A glutamate at the end of a helix marked the binding site on the target, a SurA N-terminal domain-containing protein from Parenemella sanctibonifatiensis. Near it lay hydrophobic side chains and further polar ones, contributed by helices and loops. All structures and outcomes described here were computational predictions, and none was tested in the laboratory.

Target sequence: MITVVRAKTTWMRLLAAVTVVLTLGLTACQTGNTVATVAGDRITEAELDELTAKVAEASGDELSLELRYSVLTSLIAGDVSEQAGNDLGISFSEAQLNSFAERMGYGPYLANPEIADLYRGLARWNVLATLSQERRELTDAVLNVNVEVNPRYGDWDPTGQMPLLPTTGSLSVPAMR

Starting minibinder: MTLLEKIEEVRKLIFGDGKGMEITEENGVYTVKIPKRQSEHFVFLFEVNNGEDYNVEVEEDENYSYVKIWKKQ

Co-folded model of the target and the binder:
């Protein structure tokens, strides 16, 4: 059966029918291909695998399940931090996120536009995790973000020692307390 | 933005609507009195956007940091 390719090639101009196949029917198939959702936005296996390959290339790391989990954890943390920040009226410009990321040692990765957003999101998470030491409502805001993770990939617990799995040094994700 | 407004932006990030620091000014030098625990966070957050334009110097006593900020040059 041609799952992703067929869905891509058969979606038609009939918005209701094609959208149902792509969104509602493929929501069931996309649930099978969905790694996680954050505030209703999907992270797919294809997106995760493509981004993992780009991170491996940029960092010199070998492709591995450990790297894949590190990338997934960073994606979730970045998206959660954006939503939690927005819920509390905290937002940062791209320039601010670049400055945070540079200070965190992510500068080499910001030069690669294919992965820069991943590291900017991780920088945002790190800032919010730091601020949560002084503003307890940040932890509550993070916990209130709706995150669903496919059980094959783990469980999201932002207050635990490790949100999903141990991460590499370039993608370390601190717990939020 | 004025320097005071930039300092207040960082205050809101750290304390939200709460209270936690005092700001005084003399001759273009702003002094932010803040508990020691938060001073490293304040300096980090202030410098990320403003470090190229302002000098930052920290003095401490037993309980507080006094973060002095003034325009470079």
């Amino acid at each position: 059966m041609i799952t992703v390719v067929r869905a891509k090639t058969t979606w038609m101009r009939l918005l209701a029918a094609v959208t149902v196949v792509l969104t509602l029917g493929l929501t069931a198939c996309q649930t099978g291909n969905t790694v996680a959702t954050v505030a209703g936005d999907r992270i797919t296996e294809a997106e995760l695998d493509e981004l993992t390959a780009k991170v491996a290339e940029a960092s010199g790391d070998e492709l591995s399940l450990e790297l894949r989990y590190s990338v997934l954890t960073s994606l979730i943390a970045g998206d959660v931090s954006e939503q939690a920040g927005n819920d509390l009226g905290i937002s940062f410009s791209e320039a601010q996120l670049n400055s945070f990321a540079e200070r965190m040692g992510y500068g080499p990765y910001l030069a690669n536009p294919e992965i820069a957003d991943l590291y900017r999101g991780l920088a945002r998470w790190n800032v919010l995790a730091t601020l949560s030491q002084e503003r307890r409502e940040l932890t509550d805001a993070v916990l209130n973000v709706n995150v669903e993770v496919n059980p094959r990939y783990g469980d999201w617990d932002p207050t635990g020692q490790m949100p999903l799995l141990p991460t590499t040094g370039s993608l370390s994700v601190p717990a939020m307390r | 933005m004025t320097l005071l407004e930039k300092i207040e932006e960082v205050r809101k990030l750290i304390f939200g609507d709460g209270k936690g620091m005092e700001i005084t000014e003399e001759n273009g030098v702003y002094t932010v009195k803040i508990p020691k625990r938060q001073s490293e966070h304040f300096v980090f957050l202030f410098e990320v956007n403003n470090g190229e334009d302002y000098n930052v110097e920290v003095e401490e006593d037993e309980n507080y940091s006094y973060v002095k900020i003034w325009k470079k040059q």

The binder had 73 residues, so higher numbers, such as that of the glutamate, Glu134, always denote the target. Binder helix 1 met Ile90, Phe92 and Arg135, while helix 2 reached from Glu134 across Phe100 to Gln96. Each mutant was compared with the parent, the best design up to that point.

## Mutant 1: F44M/V48L

In binder helix 2, Phe44 rested against target Phe100 and Arg103, and Val48 against Ser99 and Phe100. F44M/V48L was predicted to diminish binding. The complex could not be modelled reliably. Both substitutions reshaped the hydrophobic surface facing Phe100, and either could have disturbed the fit.

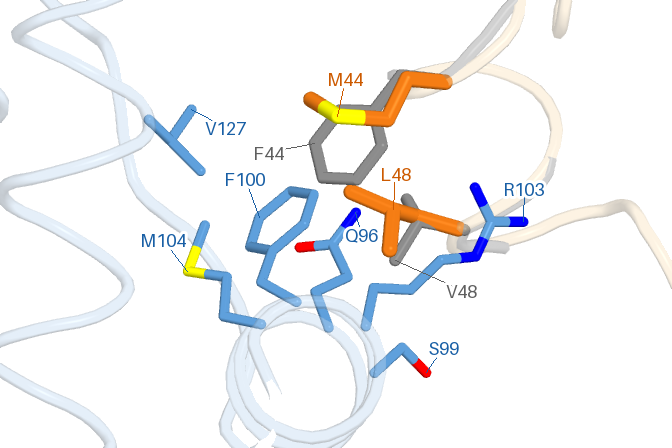
F44M/V48L overlaid on the parent's pose near Ser99, Phe100 and Arg103, with old side chains gray, new ones orange and target residues blue. These views use one predicted model apiece and draw its polar contacts as dashes; only those that persist from model to model count as bonds in the text.

## Mutant 2: L13D

Leu13, in binder helix 1, lay against target Ile90 and Phe92 and made a backbone hydrogen bond to Arg135. With L13D, predicted affinity decreased sharply, and the binder's placement became uncertain. A carboxylate was probably costly to bury among these nonpolar side chains.

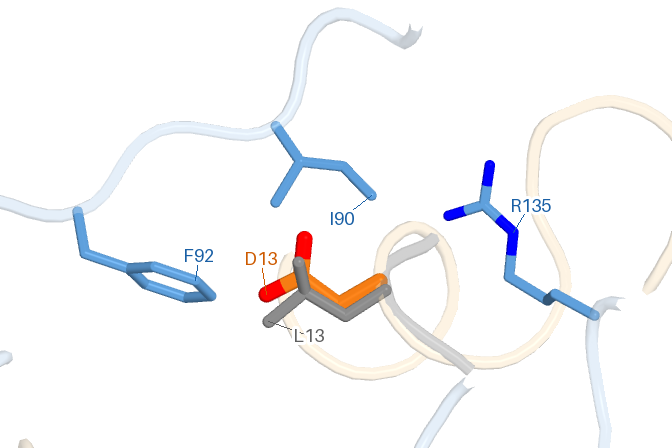
L13D overlaid on the parent's pose, with target Ile90, Phe92 and Arg135.

## Mutant 3: L13A/E47A

L13A/E47A shortened the same leucine along with Glu47 of helix 2, which formed a salt bridge with target Arg103. The predicted effect was strongly negative, and no dependable pose emerged. Alanine could supply neither the hydrophobic bulk nor the charge, although the two losses were not separated.

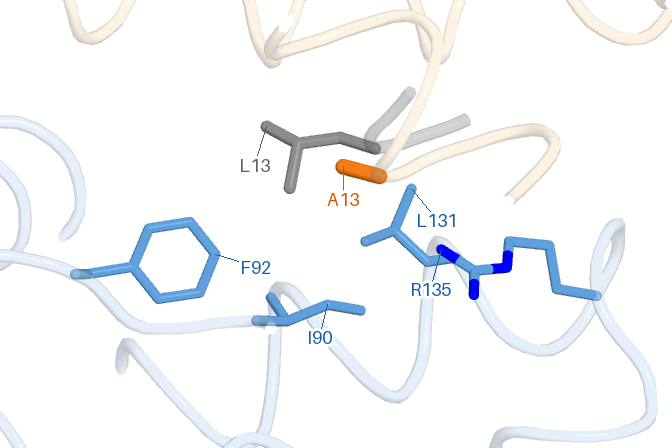
The L13A substitution beside target Ile90, Phe92, Leu131 and Arg135.

## Mutant 4: F44M

F44M alone replaced the ring that touched target Phe100 and Arg103. Predicted affinity was essentially unchanged. Met44 kept the contact with Arg103 but not with Phe100, so a flexible hydrophobic chain seemed an adequate substitute here. This implicated V48L, alone or in combination, in the first mutant's decline.

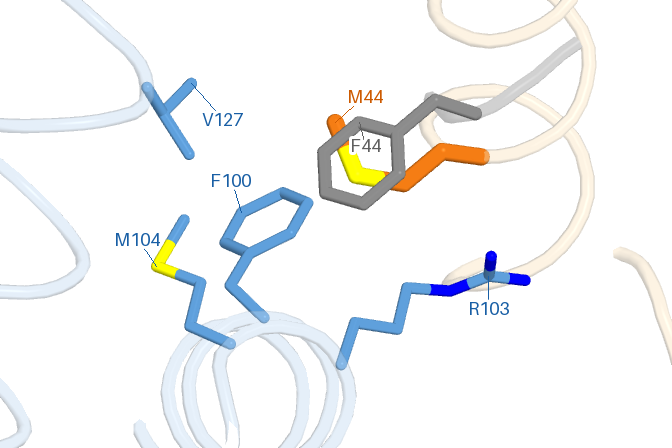
F44M with target Phe100, Arg103, Met104 and Val127.

## Mutant 5: E47Q/N49T

E47Q/N49T neutralized the binder's partner for target Arg103 and replaced Asn49, which leaned on Gln96 from helix 2. The pair was predicted to diminish binding, and the pose was poorly defined. Glutamine cannot form a salt bridge and threonine is less comfortable in helices, so either may have contributed.

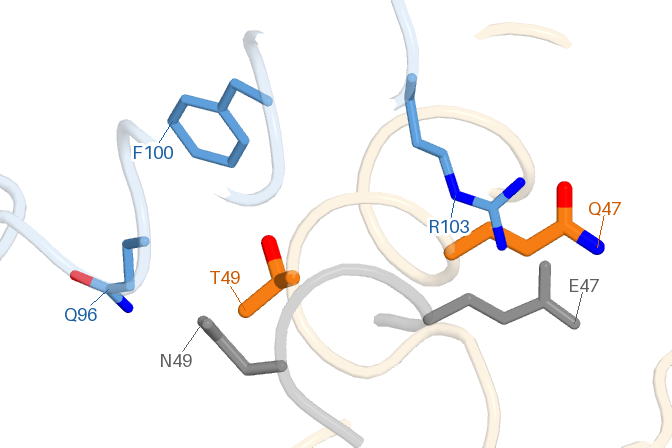
E47Q/N49T near target Gln96, Phe100 and Arg103.

## Mutant 6: V48I

V48I added a methylene group to the binder valine that met target Ser99 and Phe100. Predicted affinity decreased, leaving no trustworthy model of the contacts. Together with the earlier leucine, this suggested little room for a larger side chain.

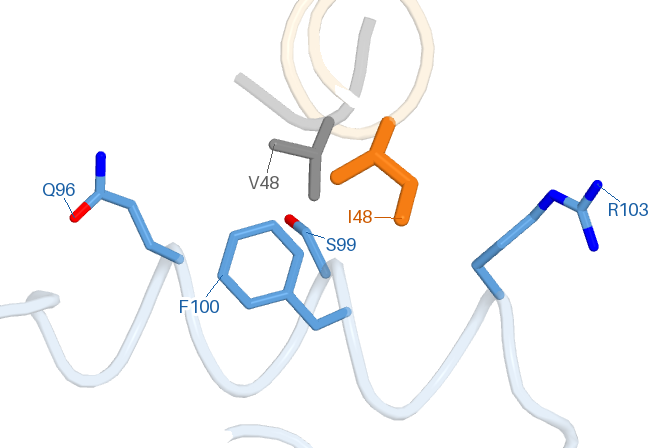
V48I among target Gln96, Ser99, Phe100 and Arg103.

## Mutant 7: E9M/R37E

Glu9 of binder helix 1 only grazed target Gln96, whereas Arg37 of helix 2 formed a salt bridge with Glu134. For E9M/R37E, the predicted effect was severely negative, and the docking was unreliable. Charge reversal opposite Glu134 plausibly turned attraction into repulsion, but its share was not isolated.

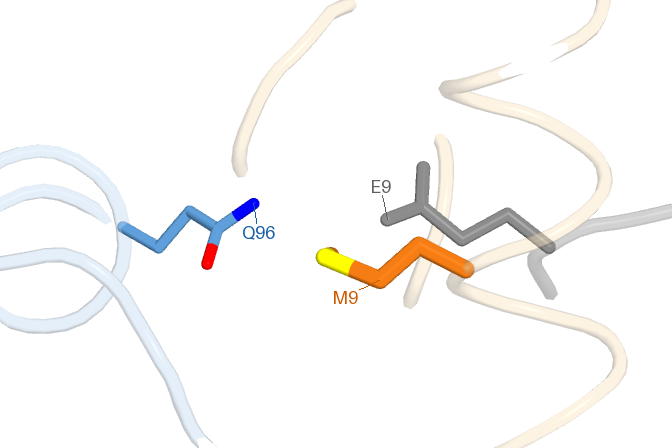
The E9M substitution beside target Gln96.

## Mutant 8: E9I

E9I changed only the binder glutamate that brushed target Gln96. It was predicted to diminish binding, and the binder's position was left unresolved. So light a contact hardly explained the result, though a polar residue may suit this edge better than a hydrophobic one.

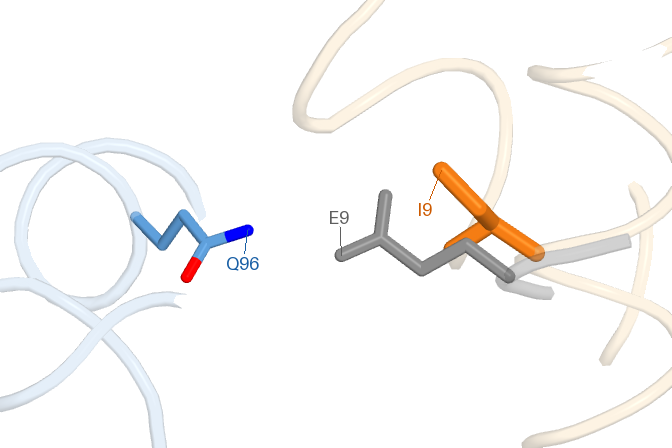
E9I next to target Gln96.

## Mutant 9: H41K

His41, in binder helix 2, sat against target Thr130. H41K was predicted to boost binding. Lys41 retained that contact and extended along Gln133 and Glu134, forming a hydrogen bond with the former and a salt bridge with the latter. Its reach and positive charge probably suited this acidic spot better than the shorter, mostly neutral histidine. This mutant became the parent.

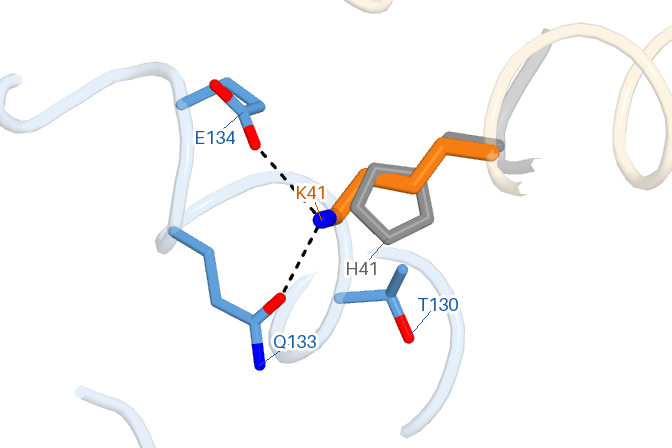
H41K with target Thr130, Gln133 and Glu134.

## Mutant 10: Q38R

Gln38 of binder helix 2 lay against target Glu134 and hydrogen-bonded to it. Q38R brought a steep decrease in predicted affinity, with no credible pose. Arg37 and Lys41 already engaged that glutamate, so another long cation may have crowded them while sacrificing a well-placed amide.

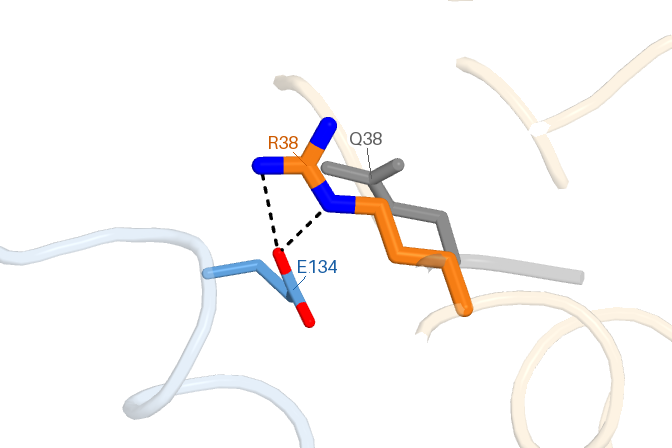
Q38R facing target Glu134.

## Mutant 11: F44M

F44M was introduced into the Lys41 parent, where Phe44 still touched target Phe100 and Arg103. This time the predicted effect was strongly negative, and the complex was not modelled with confidence. The contacts did not explain the contrast with the fourth mutant, but tolerance of methionine apparently depended on the surrounding sequence.

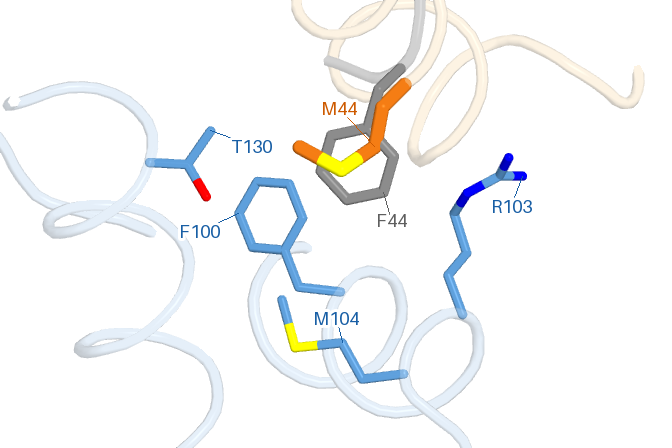
F44M near target Phe100, Arg103, Met104 and Thr130.

## Mutant 12: F44M/N49F

F44M/N49F again replaced the ring beside target Phe100 and Arg103, and also the asparagine resting on Gln96. Predicted affinity increased. Met44 touched Phe100, and Phe49 reached Phe92 as well as Gln96.

Elsewhere in the binder, Lys41 gained a hydrogen bond to the Thr130 backbone, Glu47 paired with Arg103 again, and Val48 met Gln96. Leu13 drew away from Phe92 and Leu131, and Lys41 no longer lay along Gln133. Since F44M alone had fared badly in this parent, N49F evidently made the difference, probably through its aromatic contact with Phe92. Both substitutions were carried forward.

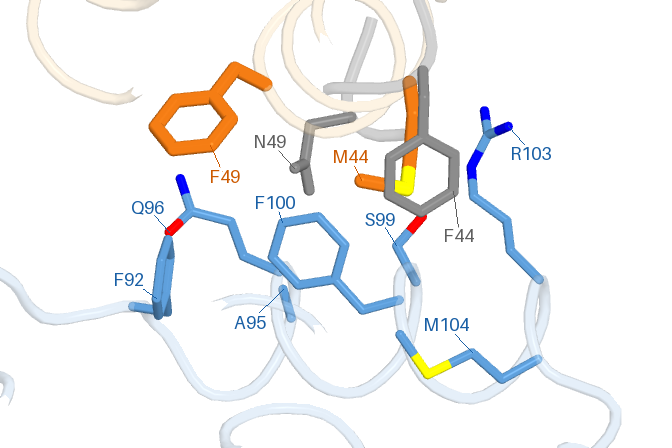
F44M/N49F with target Phe92, Gln96, Phe100 and Arg103.

## Mutant 13: L13F/V48Y

In the new parent, binder Leu13 touched target Ile90 and kept its backbone bond to Arg135, while Val48 was surrounded by Gln96, Ser99, Phe100 and Arg103. L13F/V48Y was predicted to diminish binding greatly, and gave no reliable pose. Either ring may have been too bulky, and crowding by tyrosine would fit the earlier results at position 48.

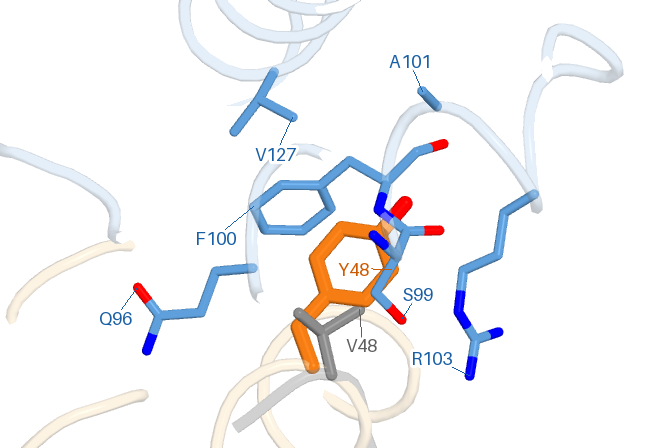
The V48Y substitution overlaid on the parent's pose, among target Gln96, Ser99, Phe100 and Arg103.

## Mutant 14: M44A

M44A truncated the binder methionine lying against target Phe100. Predicted affinity decreased substantially. Ala44 lost that contact and made only a glancing one with Arg103, suggesting that a methyl group was too small to cover this surface.

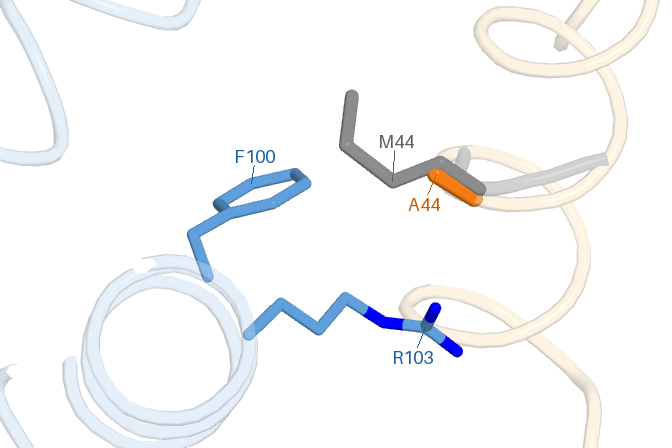
M44A opposite target Phe100 and Arg103.

## Mutant 15: I14S/G16Q

Ile14 of binder helix 1 lightly touched target Leu131, Glu134 and Arg135, and Gly16, in the following loop, skimmed Arg135. The predicted effect of I14S/G16Q was strongly negative, with the binding mode left in doubt. These faint contacts offered little explanation. Losing hydrophobic bulk or glycine's backbone freedom might instead have disturbed the binder's own fold.

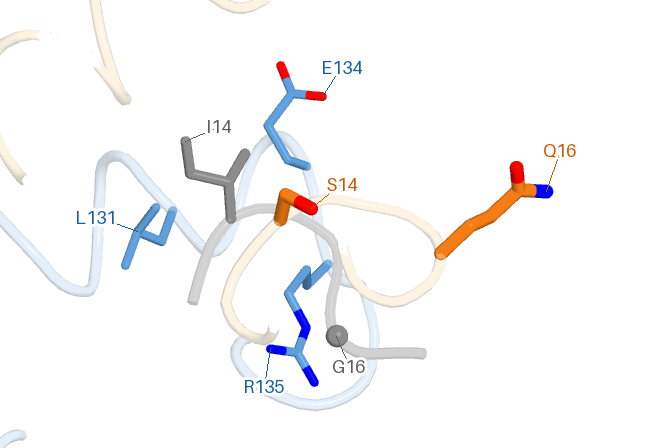
I14S/G16Q near target Leu131, Glu134 and Arg135.

## Mutant 16: F15I

Phe15, in binder helix 1, pressed against target Glu134. F15I was predicted to boost binding. Ile15 itself made only marginal contact with Arg135, but Leu13 regained Phe92 and Leu131, and Glu9 hydrogen-bonded to Gln96. The Lys41 bond to the Thr130 backbone, the Glu47 salt bridge and the Val48 contact with Gln96 were lost. The gain therefore seemed indirect, with the smaller side chain perhaps letting helix 1 settle more favorably. The substitution was kept.

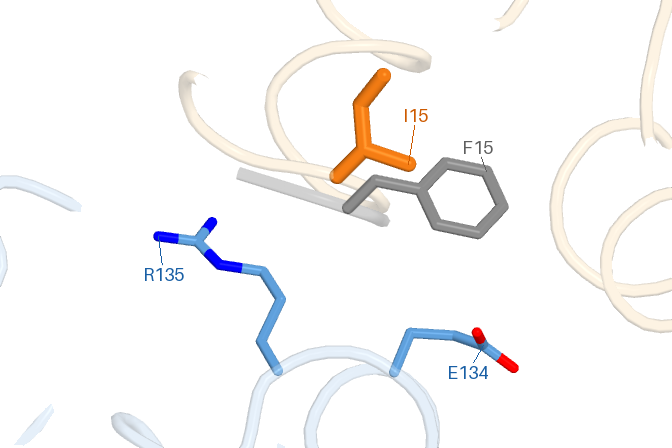
F15I beside target Glu134 and Arg135.

## The resulting design

The best design carried F15I/H41K/F44M/N49F. Its predicted affinity was far higher than that of the starting binder, and its interface was modelled with confidence.

Final sequence: MTLLEKIEEVRKLIIGDGKGMEITEENGVYTVKIPKRQSEKFVMLFEVFNGEDYNVEVEEDENYSYVKIWKKQ

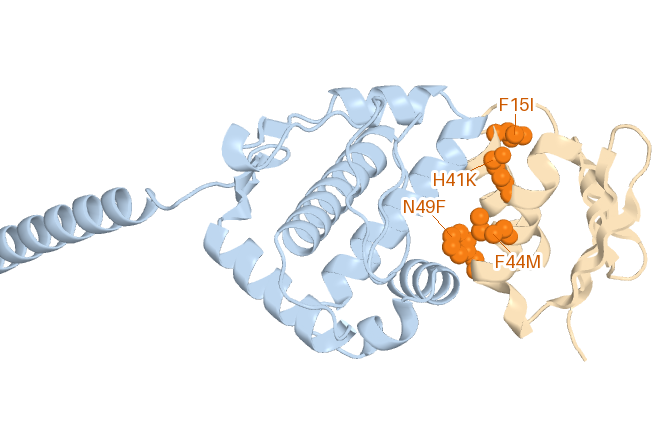
The whole final complex, with the target pale blue, the binder pale orange and side chains that differ from the start as orange spheres.

## What the predictions favored

Around target Glu134, the predictions favored Arg37 and Lys41 as salt-bridge partners, with a neutral hydrogen-bonding glutamine at binder position 38. On the hydrophobic side, they favored Leu13 against Phe92 and Leu131, and an aromatic residue at position 49 against Phe92 and Gln96, tested only alongside Met44. Target Phe100 was best covered by Leu45, a compact Val48 and a sizeable hydrophobic residue at position 44, where methionine was tolerated only in some backgrounds.

In helix 1, the models preferred a polar Glu9 near Gln96 and isoleucine over phenylalanine at position 15, with the backbone of Lys12 and Leu13 hydrogen-bonded to Arg135. The salt bridge from Glu47 to Arg103 appeared dispensable, since the best design lacked it.

The predictions argued against aspartate at position 13, arginine at 38, alanine at 44 and anything larger than valine at 48. Reversing the charge at 37, resizing Leu13 and replacing Ile14 or Gly16 also looked unfavorable, although those substitutions were seen only in double mutants.